# Reshaping a minibinder for a cyanobacterial nucleotidyltransferase

The target is a nucleotidyltransferase from Cyanophyceae, or possibly one domain of it: MLSKDLTGKPWAVTPEKIAEAVRRLVAAAAPTRLIAFGSAAAGDLSVANVLDLLVVEAQVADRYQEMLRLRRVLRGLLMPIDLIVTSQALYDSRAQVPGTVEFAARTQGRVLYAGD

The starting design is a helical minibinder of 67 residues: PLSYRERLEQLYSLTPEERDRWLEENVDVAIAAFKAAKAHPEKASADQAQFAHFVLFNALDEALERR

Modelled complex:
């Protein structure tokens, strides 16, 4: 326990890896928002098991293909990521509906990036 | 068979080249872990989710070839 905490887990979600993910996603997608939700949203990296990340883009032609494209952009970051892509229109409507990813992101999420 | 946590812990001792091999060797187990978690979310563990998302995110193309 103590030695693993001191040496860090190679697969851990860390501030450095999150910052790199944000930089890559901003460059690749020019998102309107990047929102972390789940345990990483609390800002306590020692308890984050998976980075749950919502990417909000102004327009999305094909959510599945965009998700694949962005997953490839993030290749090599060596942390567990659950990446979800939504459009601004879907975010605006679904963020008001309990049980959606967008609602969880709005109510429990931490905004990592806001574009203008 | 190794647990999901035990598999992740192998990463402490791997070089970058060994890590690429490790990812490829663990793709099938990660797909199974992901599918099992979707089928039975109430039984899915944190180690299972962490392992599955780590492997599948870092070996996405290899995982897609197996689908």
């Amino acid at each position: 326990m103590l030695s693993k905490d001191l040496t860090g887990k190679p697969w851990a979600v860390t501030p450095e890896k999150i910052a790199e993910a944000v930089r890559r996603l901003v460059a690749a997608a020019a998102p309107t928002r990047l929102i972390a939700f789940g345990s990483a949203a609390a800002g306590d990296l020692s308890v984050a098991n998976v980075l749950d990340l919502l990417v909000v883009e102004a327009q999305v032609a094909d959510r599945y293909q965009e998700m694949l494209r962005l997953r490839r952009v993030l290749r090599g970051l060596l942390m567990p990521i659950d990446l979800i892509v939504t459009s601004q229109a879907l975010y605006d409507s679904r963020a008001q509906v309990p049980g959606t990813v967008e609602f969880a992101a709005r109510t429990q999420g931490r905004v990592l990036y806001a574009g203008d | 068979p190794l647990s999901y946590r035990e598999r992740l812990e192998q990463l402490y001792s791997l070089t970058p080249e060994e890590r690429d091999r490790w990812l490829e060797e663990n793709v099938d187990v990660a797909i199974a872990a992901f599918k099992a978690a979707k089928a039975h979310p109430e039984k899915a563990s944190a180690d299972q989710a962490q392992f599955a998302h780590f492997v599948l995110f870092n070996a996405l193309d290899e995982a897609l070839e197996r689908r």

At the binding site, target loops display W11, L78, M79 and P80, with K4 and K9 nearby. Strand residues I81 and L83 add nonpolar surface, and R71, R72 and R75 form a positively charged stretch.

All structures and effects here come from comparing computed models, not from measurements. Each mutant is made from the best design so far and judged against it, and every substitution is in the binder.

## A49->L

After A49->L, predicted affinity is much lower. A49, in the binder's third helix, only grazes target V50. The mutant cannot be placed confidently on the target, so contacts do not explain the drop.

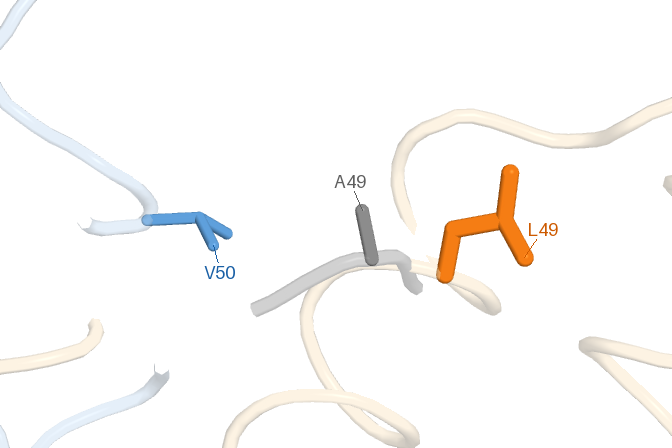
A49->L overlaid on the earlier pose near target V50, with the old side chain gray, the new one orange and target residues blue. Only one of the repeated predictions is pictured each time, with dashes for its possible hydrogen bonds; the text follows the consensus of the predictions, so the two can differ.

## R5->L

For R5->L, the prediction is much stronger binding. This first-helix arginine sits near target K9, which is also positive, whereas leucine just brushes target W11. Relief of repulsion is a likely cause, though the binder also gains hydrogen bonds to target R71 and M79 and loses a salt bridge to R75. L5 is carried forward.

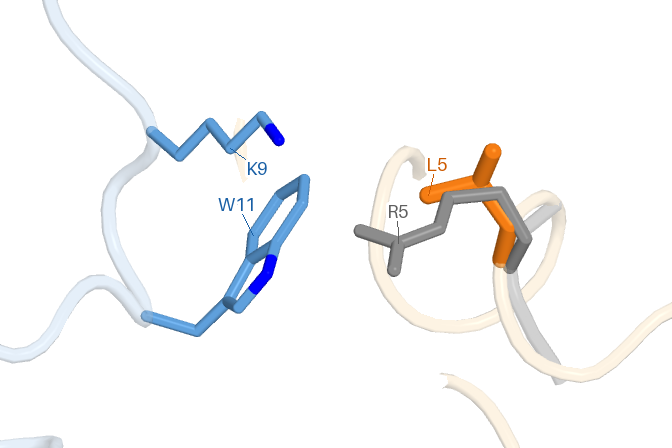
R5->L beside target K9 and W11.

## Y12->Q/A49->I/L60->P

The Y12->Q/A49->I/L60->P mutant is predicted to bind better. Binder Y12 rests against target K9, P10 and W11, while glutamine keeps only P10. The new I49 and P60 make glancing contacts. The benefit may be indirect, since binder E9 gains a salt bridge to target K9 and contact with W11. No single substitution can take the credit, and all three are kept.

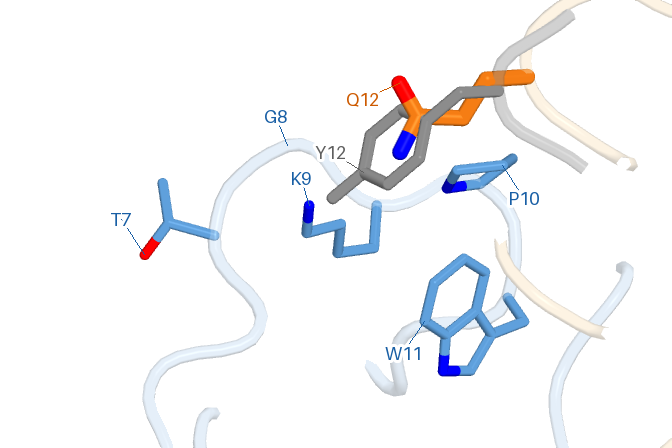
Y12->Q with target K9, P10 and W11.

## L5->G/L8->F/Q50->R

The models mark L5->G/L8->F/Q50->R as strongly affinity-reducing. Glycine gives up position 5's contact with target W11, while phenylalanine preserves position 8's. Binder Q50 hydrogen-bonds to target W11 and N49, but arginine bonds only to N49. A looser hold on the tryptophan may be the cost.

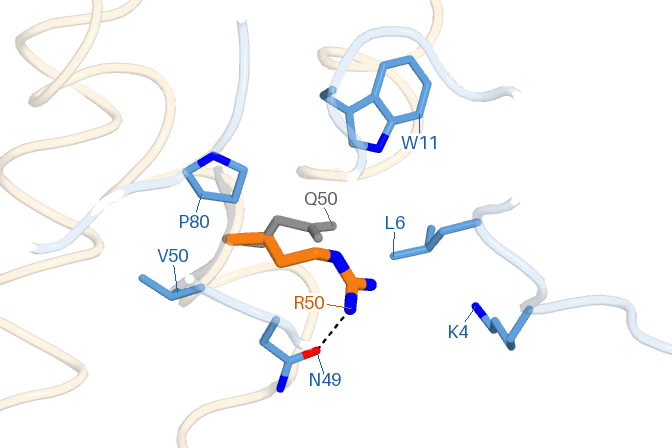
Q50->R among target L6, W11, N49 and P80.

## F57->Y/D61->H

With F57->Y/D61->H, computed affinity falls sharply. Binder F57 nestles among target R71, L74, I81 and L83, and binder D61 forms salt bridges with target R71 and R72. The mutant has no reliable pose, but a hydroxyl in nonpolar surroundings and a lost negative charge are both plausible liabilities.

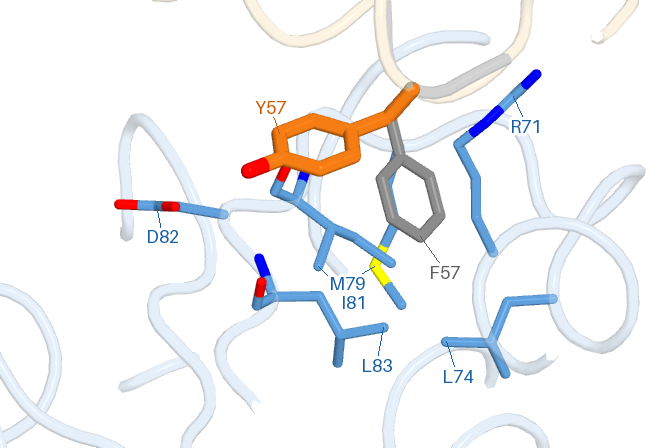
F57->Y overlaid on the earlier pose, with target R71, L74, I81 and L83.

## Q50->A

The predicted call on Q50->A is reduced binding. Alanine still touches target N49, but loses glutamine's hydrogen bonds and its packing against target W11 and P80. This suggests that the amide's reach and polarity are useful here.

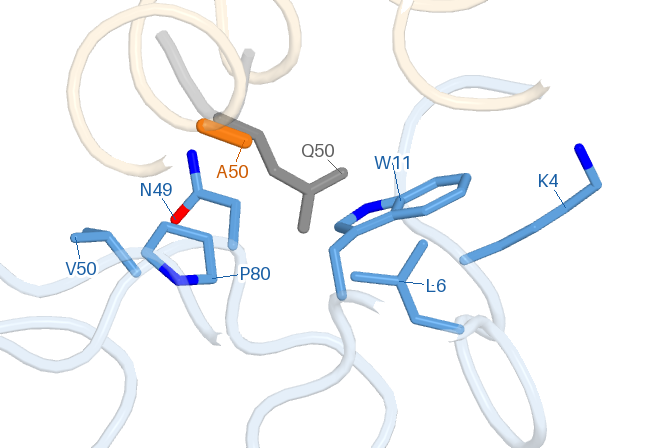
Q50->A near target W11, N49 and P80.

## D20->G/D47->A/F57->L

The D20->G/D47->A/F57->L mutant is expected to bind worse. Position 20 makes no lasting target contact either way, while D47->A removes a salt bridge to target K4. The smaller leucine at 57 loses target L83 and the backbone hydrogen bond to target R71. Any of these losses could contribute.

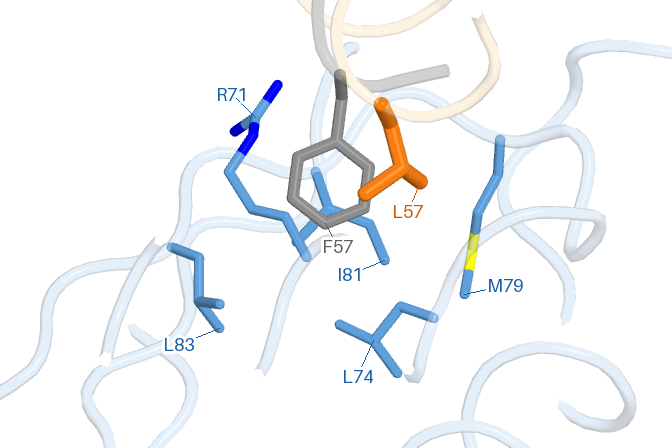
F57->L with target R71, L74, I81 and L83.

## Q50->T/P60->T/D61->E

Q50->T/P60->T/D61->E is modelled as affinity-reducing. Threonine at 50 only skims the residues that glutamine hydrogen-bonds to, and position 60 loses its light contacts. Glutamate at 61 keeps the salt bridge to target R72 but not R71, so geometry may matter as well as charge.

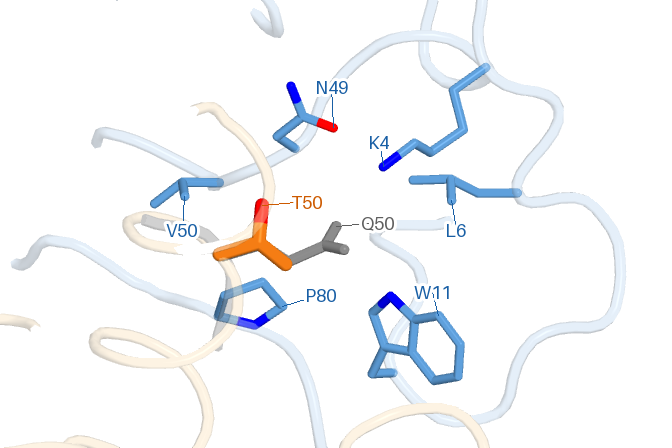
Q50->T beside target W11, N49, V50 and P80.

## Q12->F/R19->M

After Q12->F/R19->M, predicted affinity is about the same. Phenylalanine extends position 12's reach from target P10 to W11 and L78, while methionine gives up the arginine's contact with L78. Gains and losses may cancel, and neither substitution is kept.

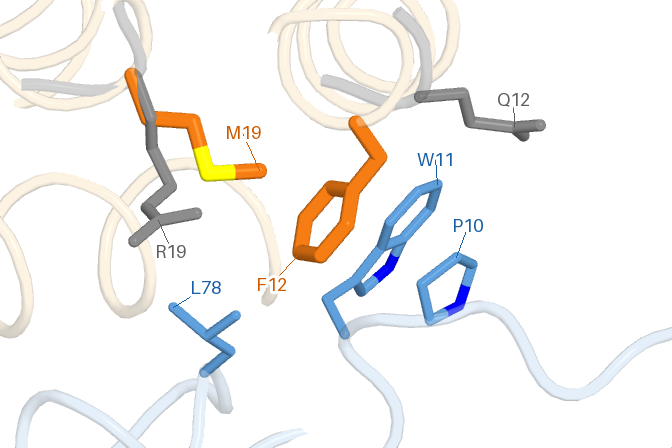
Q12->F/R19->M with target P10, W11 and L78, the old binder overlaid on the new pose.

## L8->G/L56->F

For L8->G/L56->F, the prediction is far weaker binding. Binder L8 lies against target W11, while binder L56 hardly reaches target R71. Glycine would remove that packing and could loosen the first helix, but the mutant's pose is uncertain and the phenylalanine may share the blame.

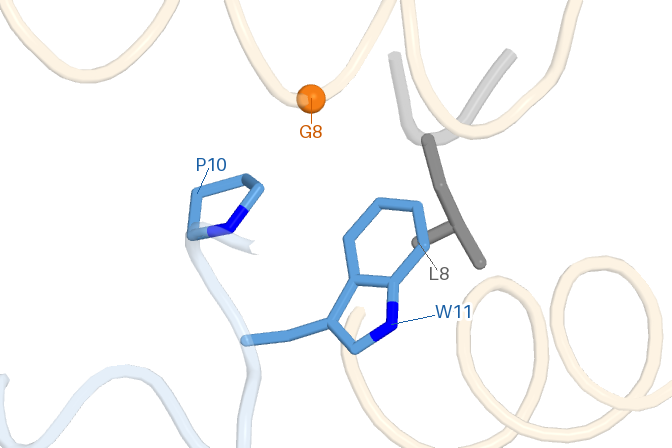
L8->G next to target P10 and W11.

## L5->M/L64->Y

The L5->M/L64->Y mutant binds better in the models. Methionine maintains the contact with target W11. In the fourth helix, leucine only grazes target R71, whereas tyrosine lies across target M67, L68 and R71, and binder E65 now meets L68 too. The broad ring is a plausible source of the gain, though it is not tested alone. Both substitutions join the best design so far.

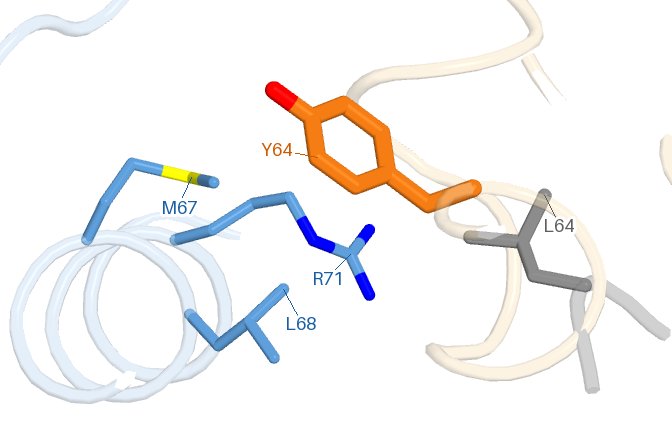
L64->Y with target M67, L68 and R71, the old binder overlaid on the new pose.

## L11->F/F57->R

L11->F/F57->R is computed to be strongly affinity-reducing. The original side chains touch target W11 and the patch around target I81, respectively. No dependable pose emerges, but arginine would bring positive charge to a largely nonpolar spot beside target R71. The bulkier residue at 11 could also contribute.

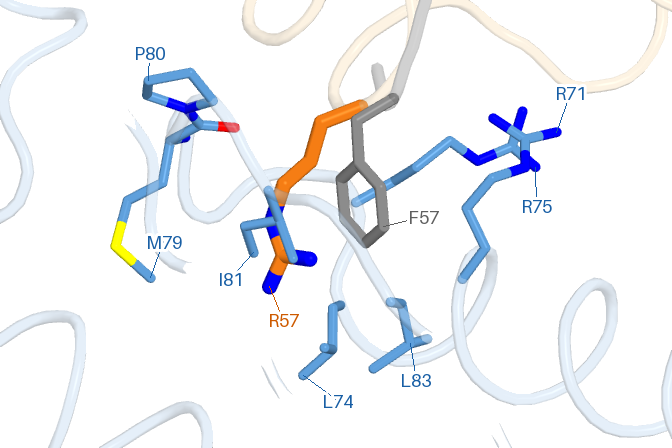
F57->R overlaid on the earlier pose, among target R71, L74, I81 and L83.

## Q50->I

After Q50->I, expected affinity is lower. Like alanine, isoleucine touches target N49 but loses the hydrogen bonds and the packing with target W11 and P80. Nonpolar bulk appears to be no replacement for the amide.

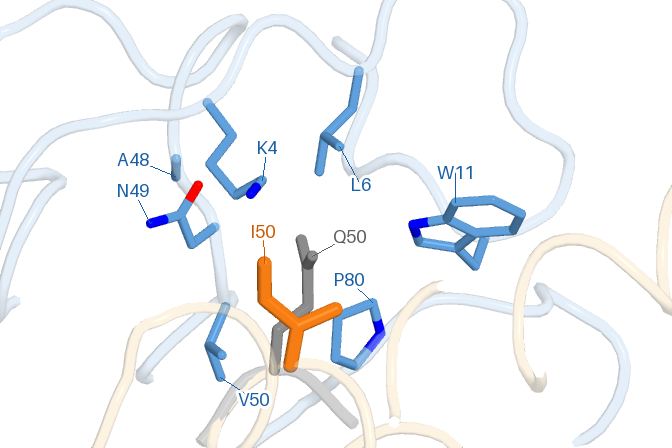
Q50->I near target W11, N49 and P80.

## D61->L

The predicted call on D61->L is greatly reduced binding. Leucine still rests against target R71 and R72 but cannot form aspartate's salt bridges, and nearby binder residues lose some packing with target M67 and L68. As a lone substitution, it argues that these arginines need a charged partner.

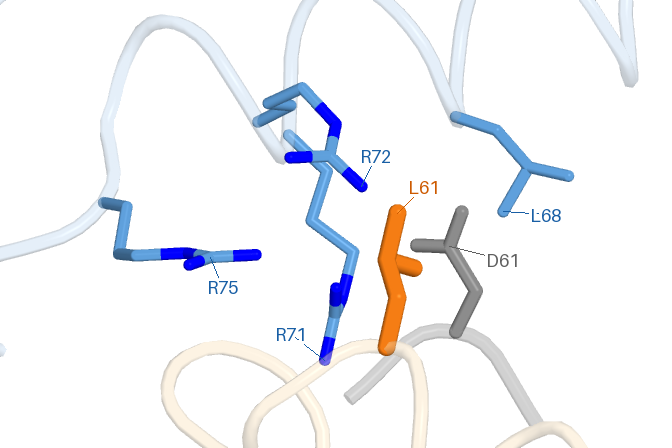
D61->L with target L68, R71, R72 and R75.

## H53->D/D61->E/Y64->L

The H53->D/D61->E/Y64->L mutant is predicted to bind far worse. Binder H53 contacts target V50, P80 and D82, so aspartate might be repelled by D82. The other substitutions lengthen the acid at 61 and remove the ring at 64. Without a trustworthy pose, the cause remains open.

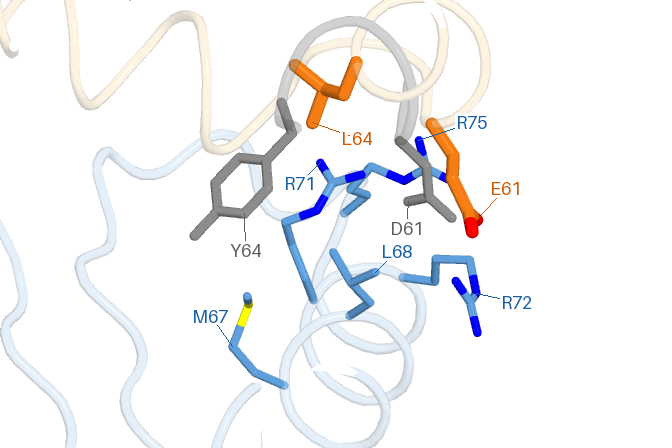
D61->E/Y64->L overlaid on the earlier pose, with target M67, L68, R71 and R72.

## D61->W

The models rate D61->W as strongly affinity-reducing. Tryptophan loses the salt bridges and scarcely meets target R71, while binder Y64 loses its packing against target M67 and L68. As with leucine, the missing charge is a likely cause.

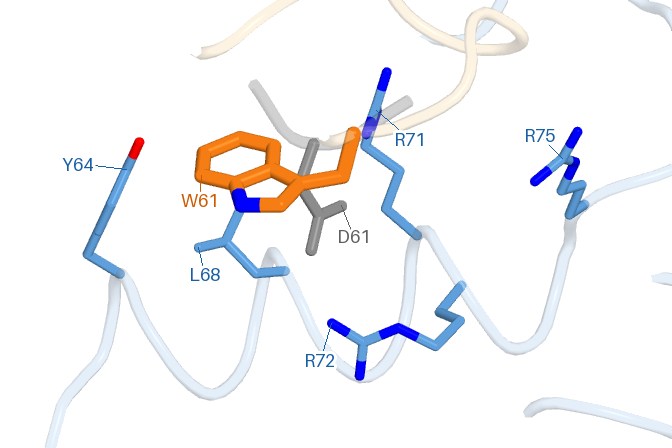
D61->W near target L68, R71, R72 and R75.

## M5->K/F57->I

With M5->K/F57->I, predicted affinity drops. Lysine loses methionine's contact with target W11, and binder E9's salt bridge to target K9 disappears. Isoleucine keeps some of phenylalanine's packing but loses target L74 and the backbone hydrogen bond to target R71. Either substitution could be responsible.

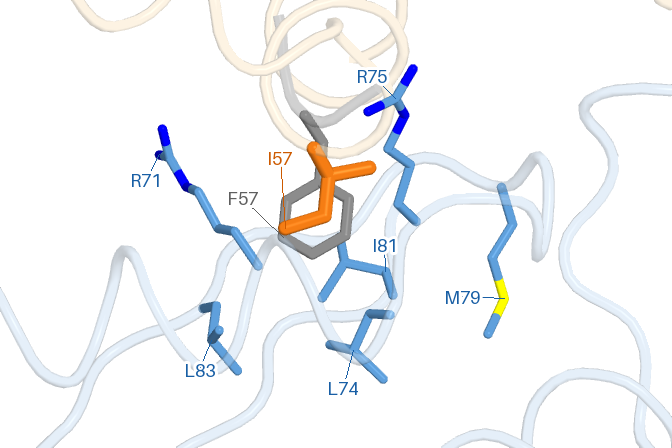
F57->I among target R71, L74, I81 and L83.

## E9->A/F54->G/E65->L

For E9->A/F54->G/E65->L, the prediction is much weaker binding. Binder F54 spans target W11, L78, M79 and P80, a surface glycine cannot cover. Alanine cannot reproduce E9's salt bridge to target K9, and leucine replaces a glutamate that touches the target's Y64 and L68. The mutant has no convincing pose, and these effects cannot be separated.

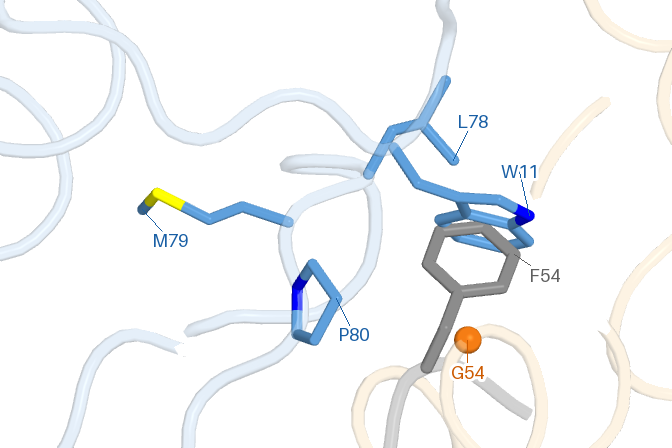
F54->G with target W11, L78, M79 and P80.

## The resulting design

The best design overall carries R5->M/Y12->Q/A49->I/L60->P/L64->Y. It has a confidently modelled interface and is predicted to bind far better than the start.

Its sequence is: PLSYMERLEQLQSLTPEERDRWLEENVDVAIAAFKAAKAHPEKASADQIQFAHFVLFNAPDEAYERR

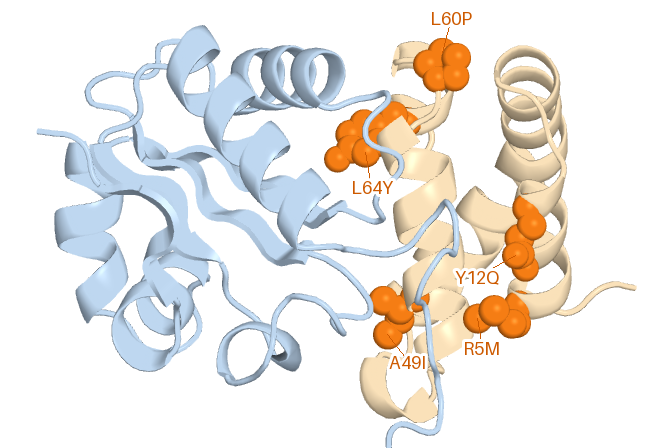
The final complex, with the target pale blue, the binder pale orange and side chains that differ from the start as orange spheres.

## What this target wants

Around target W11, the predictions favor nonpolar side chains on the binder's first helix: methionine or leucine at 5, alongside L8 and L11. Binder E9 complements target K9, whereas positive charge at 5 is disfavored.

In the third helix, they favor glutamine at 50 for hydrogen bonds to target W11 and N49. Binder H53, F54 and F57 cover the adjoining loops and strand. Every mutant that replaces one of these rings fares worse in the models, although always with other substitutions present.

In the fourth helix, they favor aspartate at 61 to pair with target R71 and R72, and probably tyrosine at 64 to cover target M67 and L68. The clearest things to avoid, judging by predictions for single substitutions, are arginine at 5, leucine at 49, and nonpolar replacements for Q50 or D61.